Mutating a minibinder against the 2Fe-2S domain of rat xanthine dehydrogenase/oxidase

A phenylalanine on a β-strand offers its aromatic ring to a binder at one surface of the 2Fe-2S ferredoxin-type domain of xanthine dehydrogenase/oxidase from Rattus norvegicus. This surface was the target for a helical minibinder of 91 residues. All structures and all effects on binding described here were predicted by a computer model, and none was measured.

Target sequence: DELVFFVNGKKVVEKNADPETTLLVYLRRKLGLCGTKLGCGEGGCGACTVMISKYDRLQNKIVHFSVNACLAPICSLHHVAVTTVEGI

Starting binder sequence: SRRALRIFNRLKADIARYLRRLRRALREAGAGKKYRRVERAIRTAKTFKDLENKIYNAIFADSGPGNPLLAELFIMVLTGVEDAEDKLAAQ

The two are predicted to dock like this:
């Protein structure tokens, strides 16, 4: 019922997450983190790239990878950590 | 139950081991007090819910800047508690 994720080391809770809300929109409009920008809208230009940290149960460790925030729905980020340019 | 206690103690040990690997990085980031608070939370917790709550408070209760390494540790805690509760519910 609650979406819980972490942005730049701080907890974010969204109780009524809209399935169509992207991470880019959320970062810019809800959190005021505007260093992540819409580029081409198709995932090729890198302007919306952020780092994702997620626990991999098979490896029993945190793994890191890049995602395009414009293509990532926030509903997919439950228990995931997001790092933007503001968070180094 | 004894099975629940064994699973709980194993989870605490896993979290403590992970925390110890972060010790130097947390000290260098100025988070030495948070390291000690998390360590105490692990040691003193008596239930899965208590463990999660105490670690949460150790990491997030103050208004200081976020620490990504501690947020990552907390993701491990959330996942570990969830997995443990699922294992216990499956029997």
């Amino acid at each position: 019922d609650e979406l819980v994720f972490f942005v730049n080391g701080k907890k974010v809770v969204e109780k009524n997450a809209d399935p169509e809300t992207t991470l880019l929109v959320y970062l810019r409009r809800k959190l005021g983190l505007c260093g992540t920008k819409l580029g081409c809208g198709e995932g090729g230009c890198g302007a919306c790239t952020v780092m994702i940290s997620k626990y991999d149960r098979l490896q029993n460790k945190i793994v890191h990878f890049s995602v395009n925030a414009c293509l990532a729905p926030i509903c997919s980020l439950h228990h995931v950590a997001v790092t933007t340019v503001e968070g180094i | 139950s004894r099975r629940a206690l064994r699973i709980f103690n194993r989870l605490k040990a896993d979290i403590a081991r992970y925390l110890r690997r972060l010790r130097r990085a947390l000290r260098e980031a100025g988070a030495g007090k948070k390291y000690r608070r998390v360590e105490r939370a692990i040691r003193t917790a008596k239930t899965f819910k208590d463990l999660e709550n105490k670690i949460y408070n150790a990491i997030f209760a103050d208004s200081g800047p976020g620490n990504p390494l501690l947020a990552e540790l907390f993701i491990m805690v959330l996942t570990g508690v969830e997995d443990a509760e699922d294992k216990l519910a499956a029997q």

In the starting model, that phenylalanine, target F6, was surrounded by Y56 and F60 from binder helix 4 and by A71, F74, I75 and L78 from helix 5. Binder I75 also reached target I62, H79, V80 and A81, while binder E72 formed hydrogen bonds with target S53 and H64. Farther along helix 5, M76 and T79 lay against target Y55, and E82 and D83 formed salt bridges with target R57. Each variant was made from the best design available at the time, called the current lead.

1. Computationally, the binder carrying K49S, E72L and L78V bound unfavorably compared with the starting design, which remained the current lead. Binder K49 had made no stable contact, but E72 had hydrogen-bonded to target S53 and H64, and L78 had touched target F6 and H79. Leucine cannot make those hydrogen bonds, and valine has a shorter reach than leucine. The variant could not be placed reliably on the target, however, so neither change could be shown to be the cause.

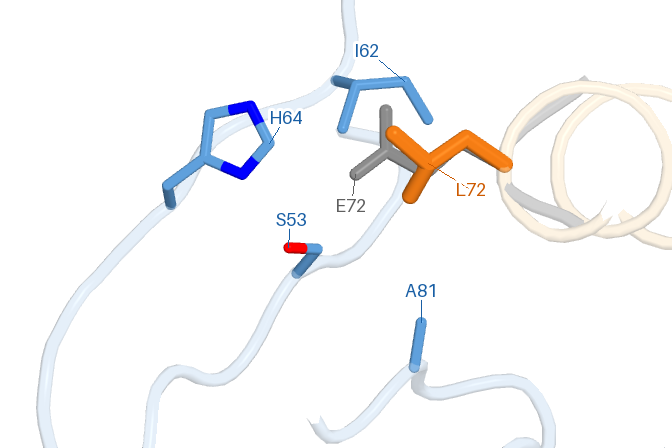
Binder mutation E72L is shown beside target S53, I62, H64 and A81, with the old side chain in gray, the new one in orange and target residues in blue. These views use one predicted model apiece and draw its polar contacts as dashes; some don't hold up in repeat predictions, and the text doesn't count them.

2. For the variant combining R3E, E72L and L78V, the predicted verdict was an impaired binder, and it was set aside. R3E reversed a charge in binder helix 1, at a position with no lasting target contact. Again no dependable model of the complex emerged. The shared pair, E72L and L78V, was the likeliest source of trouble in these two variants, although neither separated one mutation from the other.

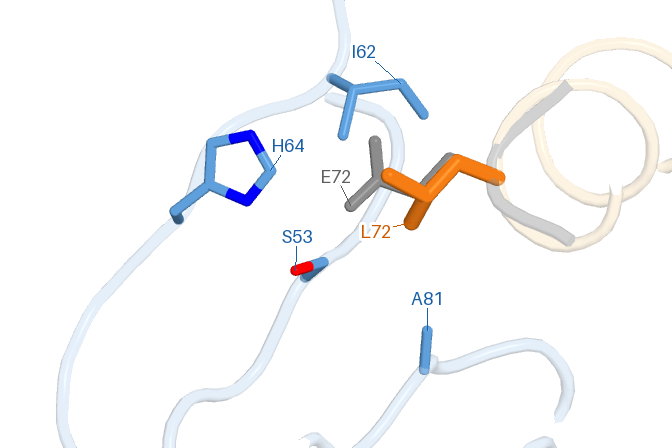
Binder mutation E72L is shown among target S53, I62, H64 and A81.

3. The combination of L51A, P65D and L69P merited a look because it improved predicted binding. Binder positions 51 and 69 had no regular contact with the target before or after. In the loop preceding helix 5, P65 had only grazed target K10, whereas D65 rested against it, putting an acidic group near a basic one. Binder G66 gained a backbone hydrogen bond with target G9, P68 settled against that same glycine, and binder R21 reached target N60. Binder E72 lost its bond to target H64, and binder L78 left target F6. A better-seated loop may explain the gain, but no single mutation could be credited. All three passed into the current lead.

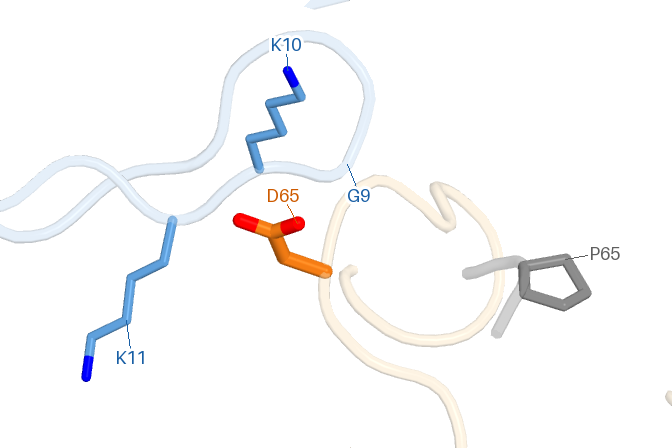
Binder mutation P65D is shown near target G9, K10 and K11, with the old binder superimposed on the new pose.

4. When introduced into the current lead, G80I improved predicted binding and was kept. The glycine in binder helix 5 had made no stable contact, but isoleucine reached the ring of target Y55. Elsewhere, binder Y56 gained contact with target F6 and binder N67 formed a backbone hydrogen bond with target G9, while binder R21 withdrew from target N60. The new side chain probably helped by covering nonpolar surface on the tyrosine. Replacing a flexible glycine may also have steadied the helix.

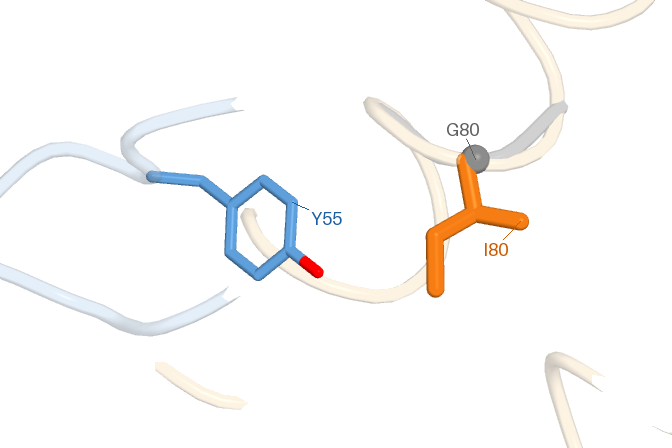
Binder mutation G80I is shown next to target Y55.

5. In the calculations, the binder carrying P68Q bound less favorably than the current lead, so proline was retained. Binder P68 had lain against target N8 and G9, whereas glutamine hydrogen-bonded to target T83 and the G9 backbone. Binder Y18 also gained contact with target I62. However, the salt bridge from binder K49 to target E2 disappeared, as did the packing of binder Y56 and D65 against target F6 and K10, respectively. New hydrogen bonds must repay the cost of removing water from their partners, and these apparently did not offset the losses.

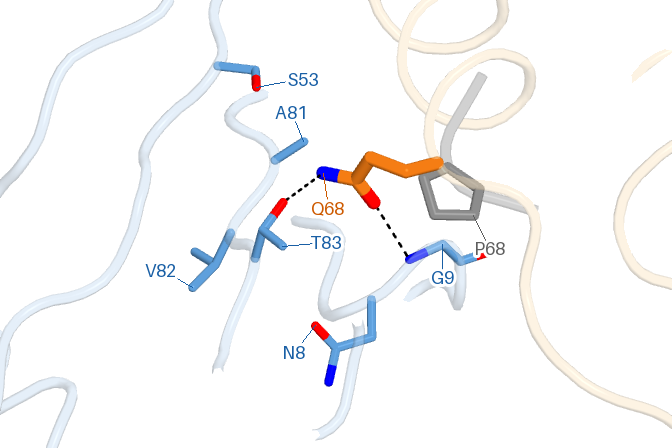
Binder mutation P68Q is shown with nearby target residues, including N8, G9 and T83.

6. The F60Y, G66L and I80V variant was judged a severely impaired binder by the model and was discarded. In the current lead, binder F60 touched target F6, G66 shared a backbone hydrogen bond with target G9, and I80 lay against target Y55. The variant had no reliable bound structure for comparison. Glycine permits backbone angles that are costly for leucine, so loop distortion was plausible, but the added hydroxyl at position 60 or the shorter side chain at position 80 could also have contributed.

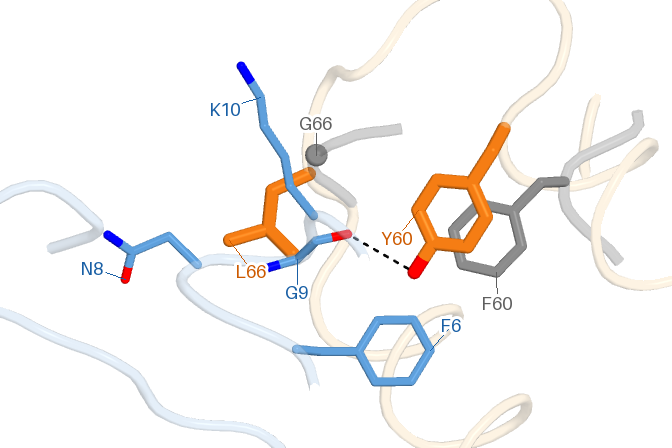
Binder mutations G66L and F60Y are shown with target F6, N8, G9 and K10.

7. E72L on its own deserved attention because it improved computed binding, and it entered the current lead. The glutamate had hydrogen-bonded to target S53 and packed against target S53 and I62. Leucine kept only the I62 contact, and binder F60 moved off target F6. A nonpolar side chain probably suited the neighboring isoleucine better than a partly buried charge did. The same mutation had appeared in variants 1 and 2, but with other mutations and in an earlier background, which shows how a combined result can conceal a useful change.

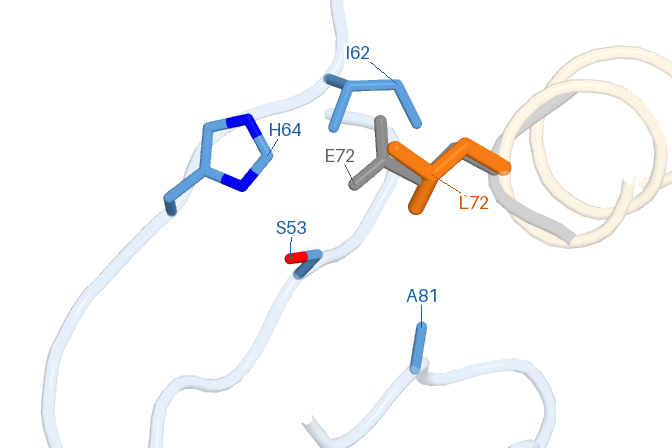
Binder mutation E72L is shown against target S53, I62, H64 and A81.

8. Introduced together, E52N, D65P and L72F greatly impaired predicted binding and were not kept. Binder E52 had hydrogen-bonded to target H79, D65 had rested on target K10, and L72 had met target I62. No trustworthy placement was found for the variant. Restoring proline may have undone the loop arrangement gained in variant 3, and phenylalanine may have been too bulky at position 72, but these effects could not be separated from that of E52N.

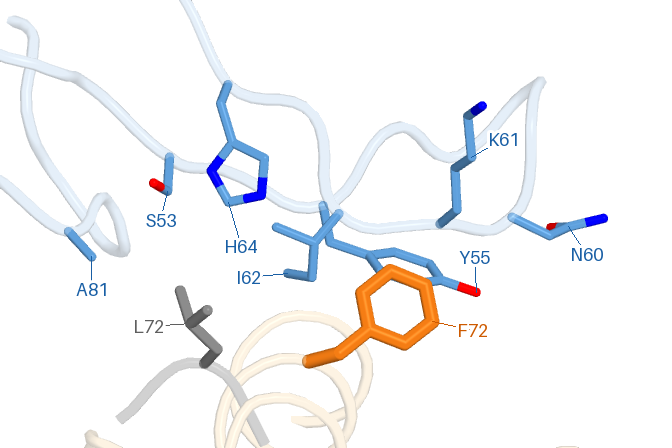
Binder mutation L72F is shown near target residues including S53, Y55, I62 and H64, with the variant superimposed on the earlier design's pose.

9. Computationally, the binder carrying D65E, A71V and L78V bound far less favorably than the current lead and was dropped. All three positions had been in contact: D65 with target K10, A71 with target F6 and G9, and L78 with target H79. Each mutation was chemically conservative, yet together they left the binder without a well-defined position on the target. The contacts did not reveal why.

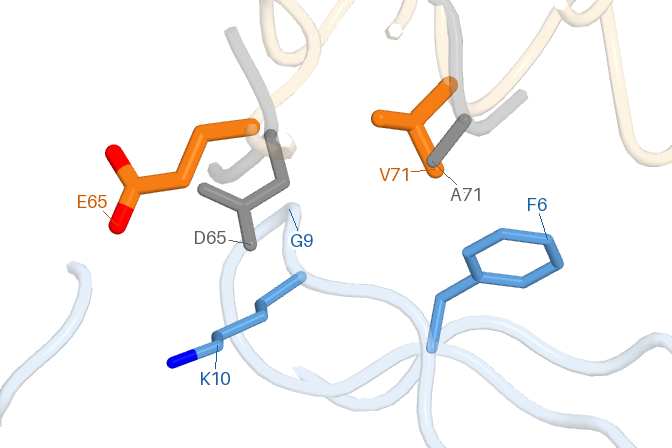
Binder mutations A71V and D65E are shown beside target F6, G9 and K10.

10. For the N67A variant, the computed verdict was a greatly impaired binder, and asparagine stayed. Binder N67 had formed a backbone hydrogen bond with target G9, and the variant gave no convincing complex. Alanine has the same backbone groups and could in principle have made that bond. The asparagine therefore probably acted indirectly, by favoring a loop shape that presented the backbone to the target.

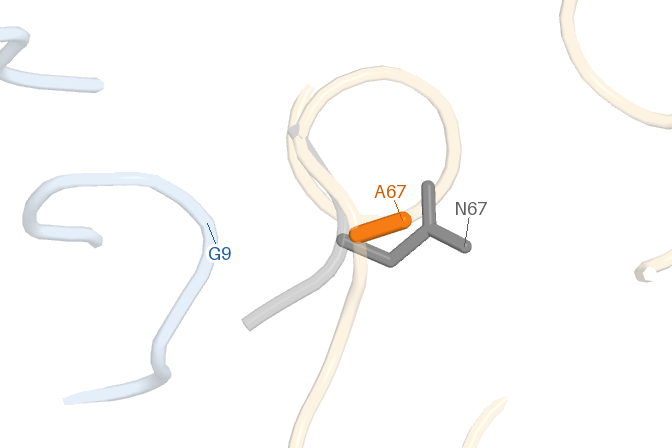
Binder mutation N67A is shown next to target G9.

11. The pair K49N and T79Y was instructive because it sharply weakened predicted binding, leaving the current lead unchanged. Binder K49 had formed a salt bridge with target E2, whereas asparagine made no stable contact. Tyrosine at binder position 79 kept the threonine's contacts with target Y55 and R57 and added target H79. Meanwhile, binder Y56, I80 and D83 lost their packing against target F6, Y55 and R57, respectively. Loss of the charge pair, crowding by the large ring, or both could have been responsible.

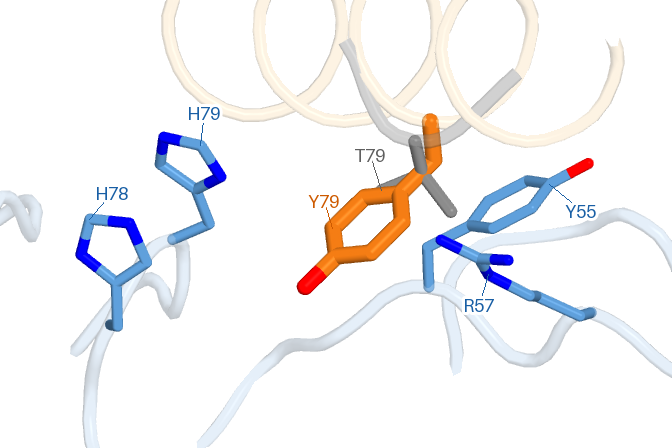
Binder mutation T79Y is shown among target Y55, R57, H78 and H79.

12. When placed in the current lead, Y56Q and D86E strongly impaired modelled binding and were rejected. Binder Y56 had lain against target F6 and K11, and D86 had formed a salt bridge with target R57. The variant's bound position was too uncertain for contacts to be assigned. Glutamine lacks the broad, flat surface with which tyrosine covers a phenyl ring or a lysine chain, making Y56Q a reasonable suspect, though it was not tested alone.

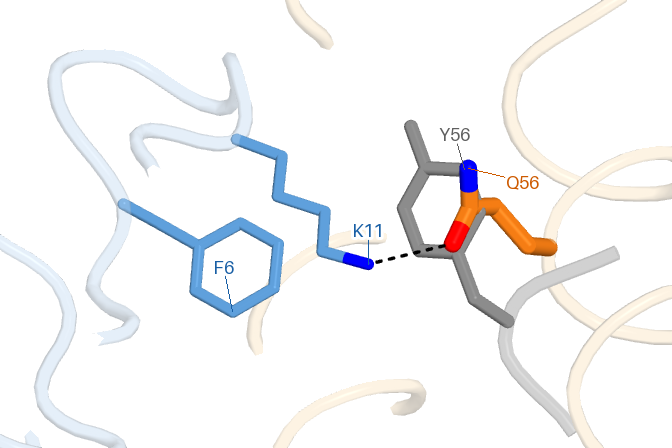
Binder mutation Y56Q is shown with target F6 and K11.

13. The binder carrying D65E, A71V and D86E was predicted to bind comparably to the current lead and did not replace it. Binder E65 touched target G9 as well as K10, V71 kept the alanine's contacts, and E86 gave up the salt bridge with target R57. Binder Y18, F60 and I75 gained contacts with target I62, F6 and K54, respectively. Against this, binder E52 and N67 lost their hydrogen bonds to target H79 and G9, and binder Y56 left target F6. Gains and losses apparently balanced. Tolerance of D86E here strengthened the suspicion of Y56Q in variant 12, while D65E and A71V were evidently not harmful in every combination.

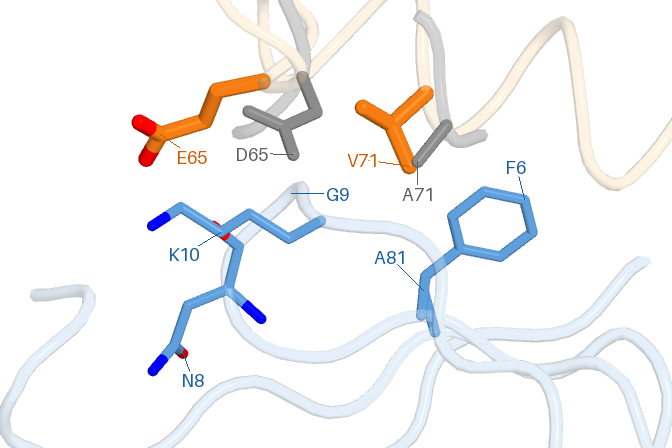
Binder mutations D65E and A71V are shown with target F6, N8, G9, K10 and A81.

14. The P68S, F74Y and I80V variant received a predicted verdict of much poorer binding and was not carried forward. Binder P68, F74 and I80 had packed against target G9, F6 and Y55, respectively, and no reliable complex was obtained after their replacement. Each mutation added polarity or removed nonpolar surface at a contact. I80V had also appeared in variant 6, but neither variant isolated its effect.

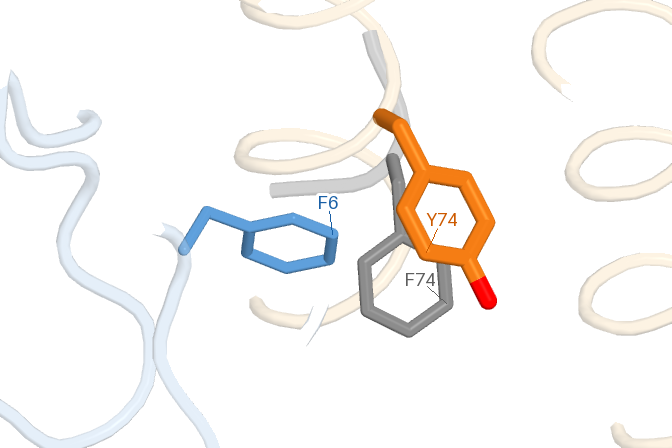
Binder mutation F74Y is shown beside target F6.

15. R2P with L78V was worth examining because it greatly improved predicted binding, and the variant became the current lead. Binder position 2 had no stable target contact in either form, and V78 lay against target H79 just as leucine had. The contacts therefore did not explain the gain. Valine may have fitted more closely, or proline may have suited the start of helix 1. Since L78V had also been present in the poorer variants 1, 2 and 9, any benefit from it probably depended on the surrounding sequence.

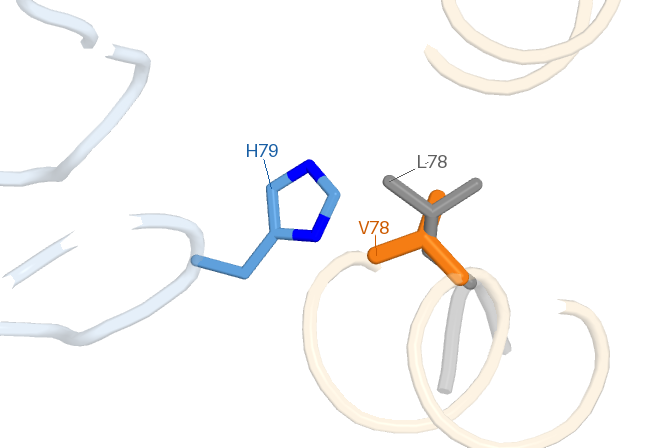
Binder mutation L78V is shown next to target H79.

16. When introduced into the current lead, P68T greatly impaired predicted binding and was discarded. Binder P68 had rested against target G9, whereas the threonine variant could not be positioned with confidence. Together with P68Q and the variant containing P68S, this suggested that proline's rigid ring helped organize the junction between the loop and helix 5 in a way that these polar side chains could not.

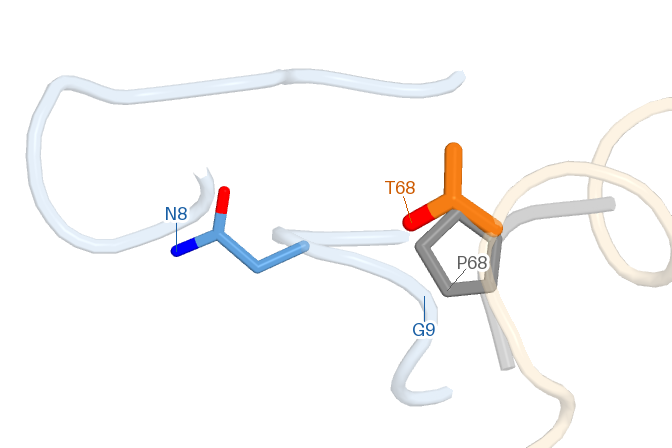
Binder mutation P68T is shown with target N8 and G9.

The best design overall was variant 15, which carried R2P, L51A, P65D, L69P, E72L, L78V and G80I. It was predicted to bind far better than the starting design, and its interface was modelled with confidence.

Final binder sequence: SPRALRIFNRLKADIARYLRRLRRALREAGAGKKYRRVERAIRTAKTFKDAENKIYNAIFADSGDGNPPLALLFIMVVTIVEDAEDKLAAQ

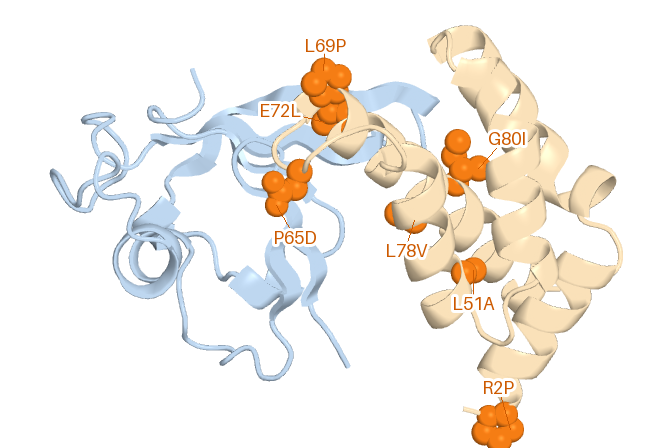
The whole final complex is shown with the target in pale blue, the binder in pale orange and the side chains that differ from the start as orange spheres.

For this target, the predictions favor a nonpolar binder face centered on target F6, with aromatic side chains at binder positions 56 and 74, a small one at 71 and isoleucine at 75. They favor extending that face with leucine at 72 against target I62 and isoleucine at 80, alongside M76 and T79, against target Y55. These two mutations each improved predicted binding alone, whereas valine at 78, against target H79, was favored only together with R2P.

At one edge, the models favor keeping binder G66, N67 and P68 to engage target G9, with an acidic residue at 65 beside target K10. Polar partners complete the rim: binder K49 for target E2, binder R21 for target N60, binder E52 and E82 for target H79, and binder E82, D83 and D86 for target R57. The predictions argue most directly against replacing binder N67 or P68. With less certainty, because the mutations came in groups, they also discourage bulky residues at binder positions 66, 72 and 79, loss of the positive charge at 49, a shorter side chain at 80, and more polar side chains around target F6.